Q: The binder covers a patch of helices and an adjoining loop on a DMP19 family protein from Faecalibacillus.

The target is: MYLRLCDLCEYGYELDQINDYQINFWLVYNFNGETGNGGVEQFLYNCHDQVDITLQTLQDVHLENSTRYLAESKEICPEKIEMYSNDEITEKLNQKDDTYYDESERECNTFLLQYLKENKEHFMKES

The starting nanobody, numbered sequentially, is: QVQLQESGGGLVQAGGSLRLSCAASGTTFSTYIMGWYRQAPGKERELVAGINVIGGTNYADSVKSRFTISRDNAKNTVYLQMNSLKPEDTAVYYCAARRLGSDRYLYWGQGTQVTVSS

The predicted pose of the binder on its target:
């Protein structure tokens, strides 16, 4: 079965039977998407169960700015809390967004494009 | 280092159900891809079910729709619910763990015997 990039990135797409290359791609893609939509606080809340694996992946693929962004944000808010339920935490997380987001977005987008080019065979459906 | 311990095996009649558990200790369980393998006498070890770090699952064709893998990261535990058991499901069942990006399962449990009688 041929698996096109758009199938992997569609909201609500079933993630069963995806390979490790697709998982790496999705983790970086999802981190960039969540932080772009609602800041790192949204990522920490919506994706709490994936925070640790996302951080490991950012580190393993050498996205240094994104790694610091998530690691420092996780230290500020290590437990899952409702978004905006603690003004001090939200303010500190907004400061991380202000510090890191623009470069994080650039390095994630650059990585995602290059990763697809270098690993094309792992993102194609078999015919 | 990850240590894996299976439980829940036993003898069951055909058509019955069993639930296997695999408790993990010694590391961050949530970053591991987990799998259940089985080996019947005289046969090669085969993958039965897997669950990845984002909750995606996969199954061998022979068990699809009858078996369900799940994980509870808060309890460091992976489960295999086995329904509609058949005599050909008789095997030693092993829990295994691998890192994302590795093609080798490095950590294995000791196995638990499942025997399905007709």
């Amino acid at each position: 079965m041929y698996l096109r990039l758009c199938d992997l990135c569609e909201y609500g797409y079933e993630l069963d039977q995806i390979n490790d290359y697709q998982i790496n791609f999705w983790l970086v893609y999802n981190f960039n998407g969540e932080t772009g939509n609602g800041g790192v606080e949204q990522f920490l809340y919506n994706c709490h169960d994936q925070v640790d694996i996302t951080l490991q992946t950012l580190q393993d693929v050498h996205l240094e700015n994104s790694t610091r962004y998530l690691a420092e944000s996780k230290e500020i808010c290590p437990e899952k809390i409702e978004m905006y339920s603690n003004d001090e935490i939200t303010e500190k997380l907004n400061q991380k967004d202000d510090t890191y987001y623009d470069e994080s977005e650039r390095e994630c987008n650059t990585f995602l494009l290059q990763y697809l080019k270098e690993n094309k065979e792992h993102f194609m459906k078999e015919s | 280092q990850v240590q894996l311990q299976e439980s829940g095996g036993g003898l069951v009649q055909a058509g019955g159900s069993l639930r296997l558990s695999c408790a993990a200790s010694g590391t961050t369980f949530s970053t591991y891809i987990m799998g259940w393998y089985r080996q019947a006498p005289g046969k090669e070890r085969e993958l039965v079910a897997g669950i990845n770090v984002i909750g995606g699952t996969n199954y061998a064709d022979s068990v699809k729709s009858r078996f369900t893998i799940s994980r509870d990261n808060a309890k460091n535990t992976v489960y295999l619910q086995m329904n509609s058991l058949k005599p050909e499901d008789t095997a030693v069942y092993y829990c295994a763990a691998r890192r994302l990006g590795s093609d080798r399962y490095l950590y294995w449990g000791q196995g638990t015997q499942v025997t399905v009688s007709s």

What kind of evidence is there?

A: All structures and outcomes are computed, not measured. Each round is compared with the parent, the best design so far.

Q: p.Gly56Ser in the binder's CDR2: keep or toss?

A: Predicted binding is about the same, so the parent stays. Glycine grazes target Leu15 and Asp16; serine hydrogen-bonds to Leu15's backbone. Binder Ile54 trades target Leu15 for Tyr13 and Ile18, and binder Thr57 loses its backbone bond to Asp16. Gains and losses may cancel.

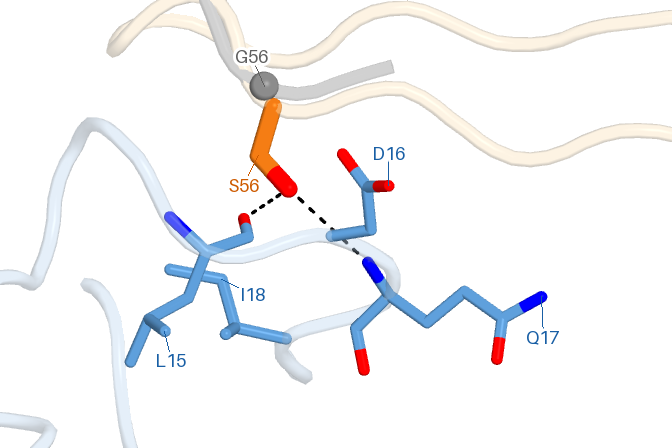
p.Gly56Ser near target Leu15 and Asp16, with old side chains gray, new ones orange and target residues blue. In every panel, a dashed line is a polar contact in that particular model; only those that persist from model to model count as bonds in the text.

Q: Does a variant with p.Ser30Thr, p.Leu100Pro and p.Ser102Lys outperform the parent?

A: No, predicted binding is far worse, with no reliable placement. Both serines were peripheral, but CDR3's Leu100 nestled against target Asp20, Ile23, Asn24 and Ile53. Proline could shrink that contact and distort the loop, though no replacement is isolated.

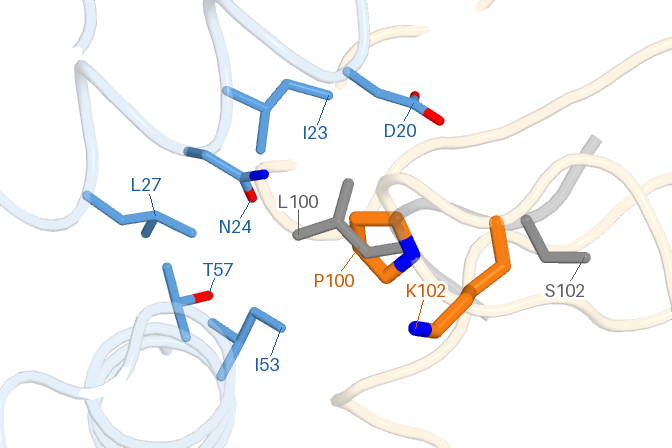
p.Leu100Pro and p.Ser102Lys with target Asp20, Ile23, Asn24 and Ile53.

Q: Do p.Ile54Arg, p.Gly56Asn and p.Thr57Ser disrupt association?

A: Yes, severely in the prediction, leaving the pose uncertain. Of these CDR2 residues, Ile54 lay against target Leu15, Trp26 and Leu27. Charged arginine plausibly suits that hydrophobic patch poorly, but the other replacements may contribute.

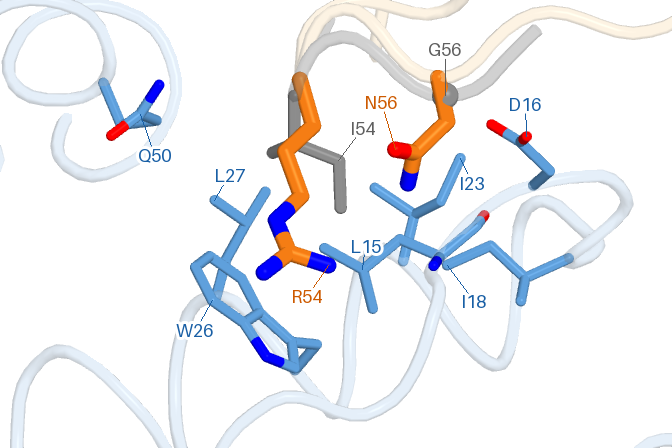
p.Ile54Arg and p.Gly56Asn, laid onto the parent's pose, near target Leu15, Trp26 and Leu27.

Q: p.Thr28Ile with p.Gly56Ser: keep or toss?

A: Toss; predicted binding worsens. CDR1's residue 28 goes from grazing target Asp52 to pressing against it. Binder Ser56 meets target Tyr13, while the Ile54 contact with Leu15 and Thr57 bond to Asp16 disappear. Since Ser56 alone was neutral, suspicion falls on putting greasy isoleucine against an acid.

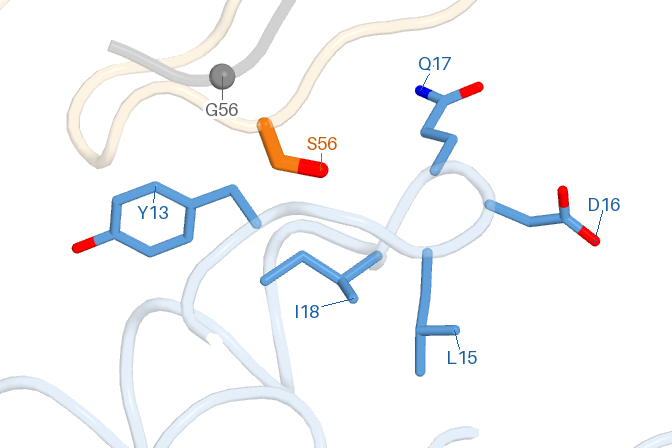
p.Gly56Ser with target Tyr13, Leu15 and Asp16.

Q: Do p.Ile54Gln and p.Leu100Ala together beat the parent?

A: No, they fare far worse in the prediction, without a dependable pose. Two hydrophobic contacts change at once: polar glutamine replaces the residue against target Trp26, and short alanine replaces the one against Ile23 and Ile53. Either could be responsible.

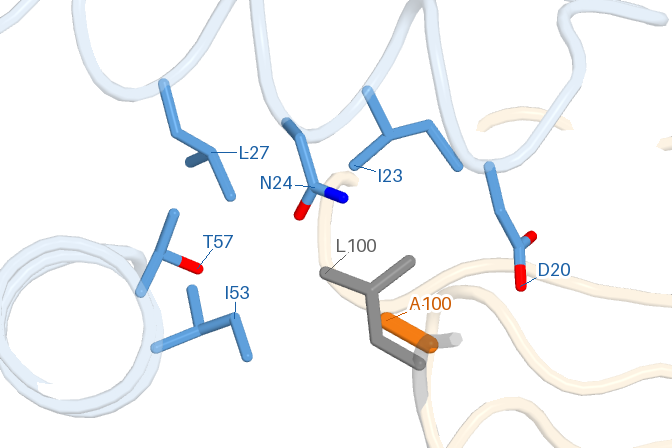
p.Leu100Ala, laid onto the parent's pose, near target Asp20, Ile23 and Ile53.

Q: Do p.Asn52Ser and p.Arg98Tyr disrupt association?

A: Yes, predicted association suffers greatly, and no convincing arrangement emerges. Binder Asn52 rested on target Ile23, and binder Arg98 formed a salt bridge with Asp20. Serine has less reach and tyrosine lacks the positive charge, so both contacts are probably compromised.

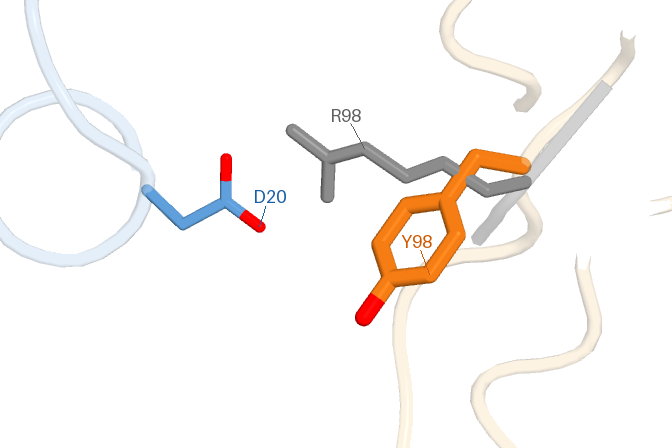
p.Arg98Tyr, laid onto the parent's pose, beside target Asp20.

Q: p.Ser30Thr, p.Ser102Glu and p.Leu106Gly: keep or toss?

A: Keep; predicted binding improves, making this the parent. Binder Thr30 skims target Asp49 and Ile53 as well as Asp52. Residue 102 still only brushes Asp20, and 106 has no consistent contact before or after. These contacts do not explain the gain.

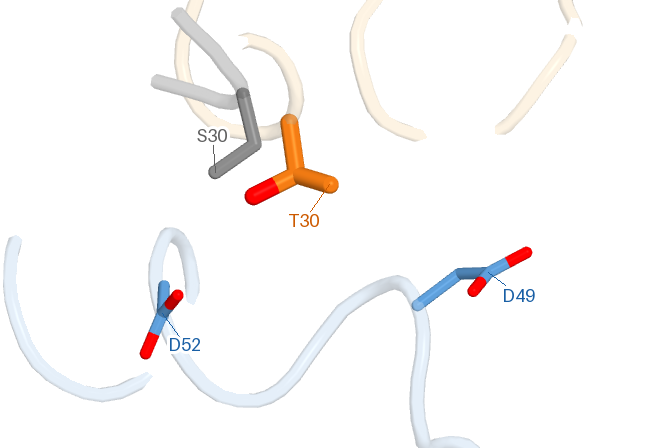
p.Ser30Thr near target Asp49 and Asp52.

Q: Does p.Ile54Trp outperform this parent?

A: No, it is predicted to bind far worse and finds no trustworthy pose. The binder's isoleucine sat against target Leu15 and Trp26. Tryptophan is also hydrophobic but much bulkier, suggesting that shape matters here too.

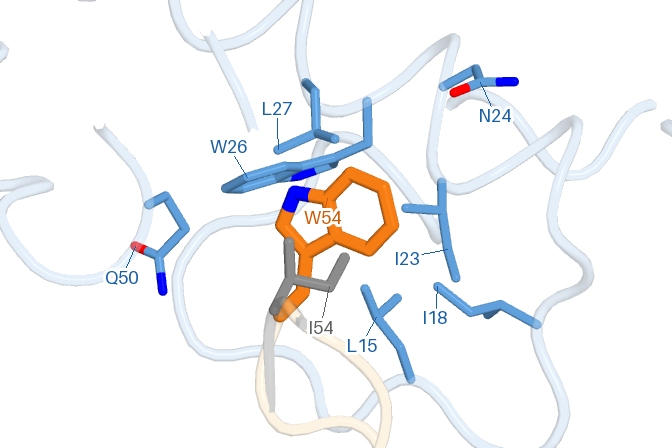
p.Ile54Trp, laid onto the parent's pose, among target Leu15, Trp26 and Leu27.

Q: Do p.Thr28Lys and p.Val53Leu disrupt association?

A: Yes, the predicted loss is large and the placement unresolved. Binder Thr28 leaned on target Asp52, and binder Val53 on target Ile53. Lysine might seem suited to an acid, but either longer side chain could upset a close fit.

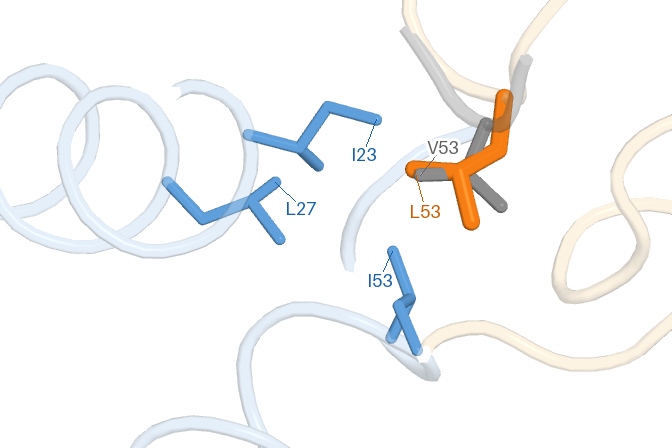
p.Val53Leu with target Ile23, Leu27 and Ile53.

Q: p.Thr31Ile, p.Ile54Phe and p.Gly101Ser: keep or toss?

A: Toss; predicted binding worsens. Binder Ile31 adds target Gln56 to its contacts, and Phe54 adds Ile23 and Gln50. CDR3 rearranges: residue 101 exchanges its backbone bond to target Asp20 for a hydrogen bond to Asp60, Arg99 reaches Gln56 and Asp60, and Leu100 trades Ile53 for Asn24. The new contacts apparently fail to compensate.

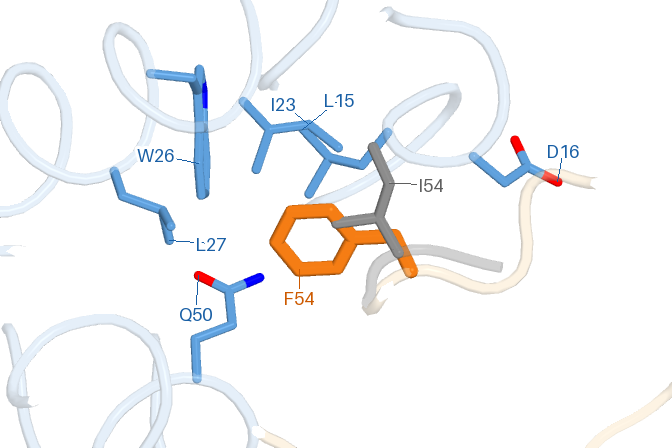
p.Ile54Phe, with the old binder laid onto the new pose, near target Leu15, Ile23, Trp26 and Gln50.

Q: Does p.Gly56Ser outperform the present parent?

A: Yes, predicted binding improves, and it is carried forward. Where glycine grazed target Leu15, serine bonds to its backbone and rests on Ile18. Binder Val53 gains a backbone bond to target Gln50, and Ile54 trades Leu15 for Tyr13. Unlike in the first round, no hydrogen bond is lost, which may explain the difference.

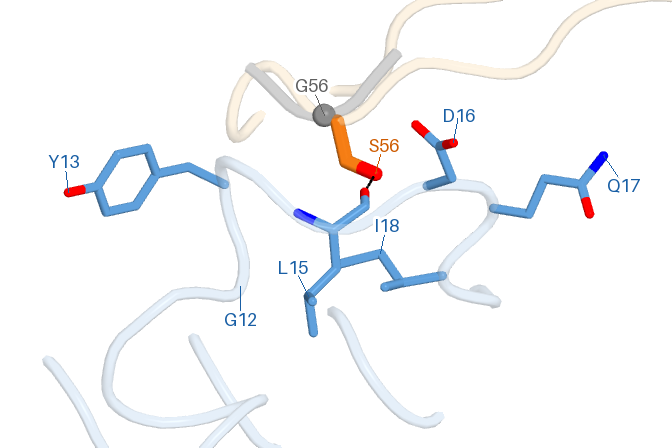
p.Gly56Ser with target Tyr13, Leu15 and Ile18.

Q: Do p.Tyr59His and p.Glu102Asp disrupt association?

A: No, predicted association improves, and both enter the parent. Before and after, binder residue 59 only skims target Gln17, and 102 only skims Asp20. The contacts offer no explanation.

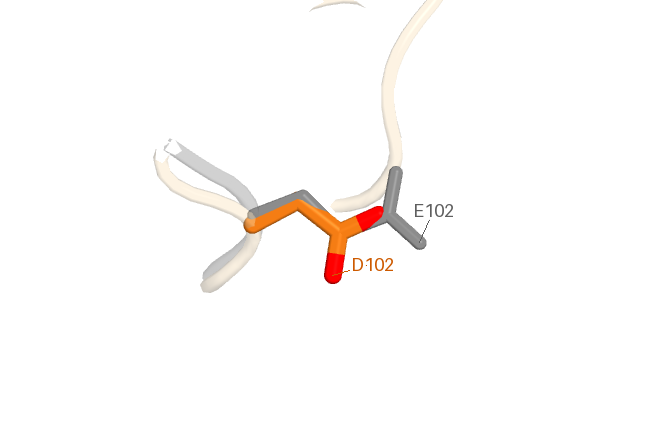
p.Glu102Asp, with no target residue close enough to be drawn.

Q: p.Thr31Ala with p.Asn58His: keep or toss?

A: Toss; predicted binding worsens sharply. Binder Thr31 fitted against target Asp52 and Ile53, whereas alanine hardly reaches Ile53. Binder His58 keeps asparagine's contact with target Gln17 and adds a hydrogen bond. The lost packing is the likelier cause, though it is not isolated.

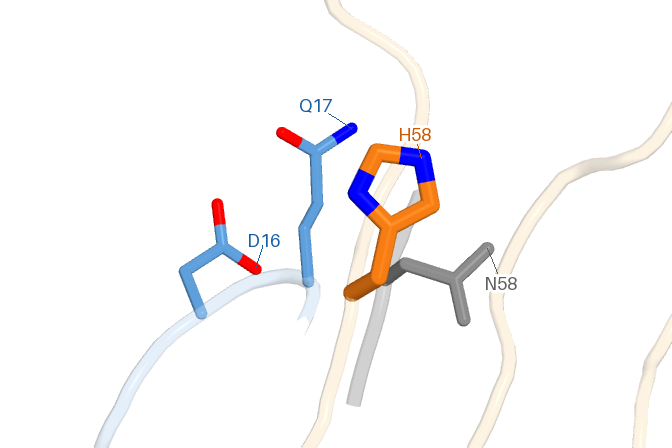
p.Asn58His beside target Asp16 and Gln17.

Q: Do p.Thr30Val and p.Ser56Ile together beat the parent?

A: No, predicted binding is far worse. Binder Val30 presses on target Asp52, which threonine skimmed. Binder Ile56 meets Tyr13 and Ile18 but has no hydroxyl for Leu15's backbone. The binder also loses Val53's bond to Gln50, Thr57's bond to Gln17 and Ile54's contact with Ile18. Added hydrophobic contact seems a poor exchange for those bonds.

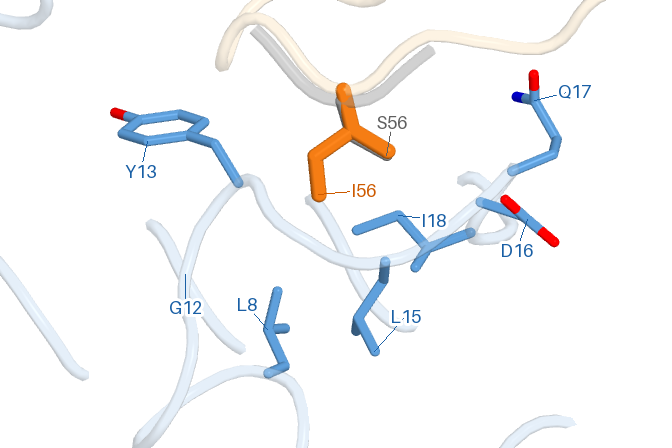
p.Ser56Ile with target Tyr13, Leu15 and Ile18.

Q: Do p.Asn52Gln and p.Arg98Lys disrupt association?

A: Yes, greatly, according to the prediction. Binder Gln52 still meets target Ile23, but Lys98 loses the Asp20 salt bridge despite its charge, perhaps lacking arginine's reach and forked tip. CDR2 gains contacts with target Ile23 and Tyr13 but loses its bonds to Gln50 and Leu15, and Ile54 leaves Ile18. Either replacement may contribute.

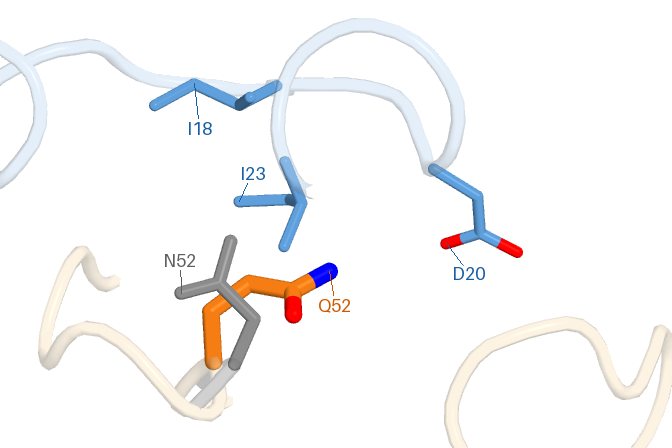
p.Asn52Gln with target Ile18, Asp20 and Ile23.

Q: Which design is best overall?

A: The one carrying p.Ser30Thr, p.Gly56Ser, p.Tyr59His, p.Ser102Asp and p.Leu106Gly. It is predicted to bind far better than the start, with a confidently modelled interface.

Its sequence is: QVQLQESGGGLVQAGGSLRLSCAASGTTFTTYIMGWYRQAPGKERELVAGINVIGSTNHADSVKSRFTISRDNAKNTVYLQMNSLKPEDTAVYYCAARRLGDDRYGYWGQGTQVTVSS

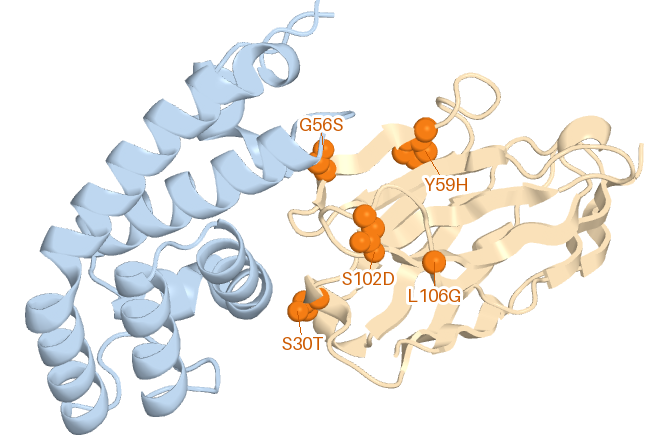
The final complex, with the target pale blue, the binder pale orange and side chains differing from the start as orange spheres.

Q: What does this target want from a binder?

A: The predictions favor moderately sized hydrophobic side chains: binder Ile54 against target Tyr13, Ile18, Trp26 and Leu27, Leu100 against Ile23 and Ile53, and Val53 against Ile53. Binder Thr31 and Asn52 add compact polar contacts with target Asp52 and Ile23, respectively.

They also favor specific polar pairings. Target Asp20 takes binder Arg98's salt bridge and Gly101's backbone bond. The target's loop takes a small hydroxyl from Ser56, in the later parent, and a backbone bond from Thr57, while framework Asn73 bonds to target Asp49.

Tryptophan at binder position 54 is disfavored on its own. Other cautions come from combined replacements: avoid polar or charged residues at 54, alanine at 31 or 100, proline at 100, greasy residues against target Asp52, and losing Arg98 or Ser56's hydroxyl.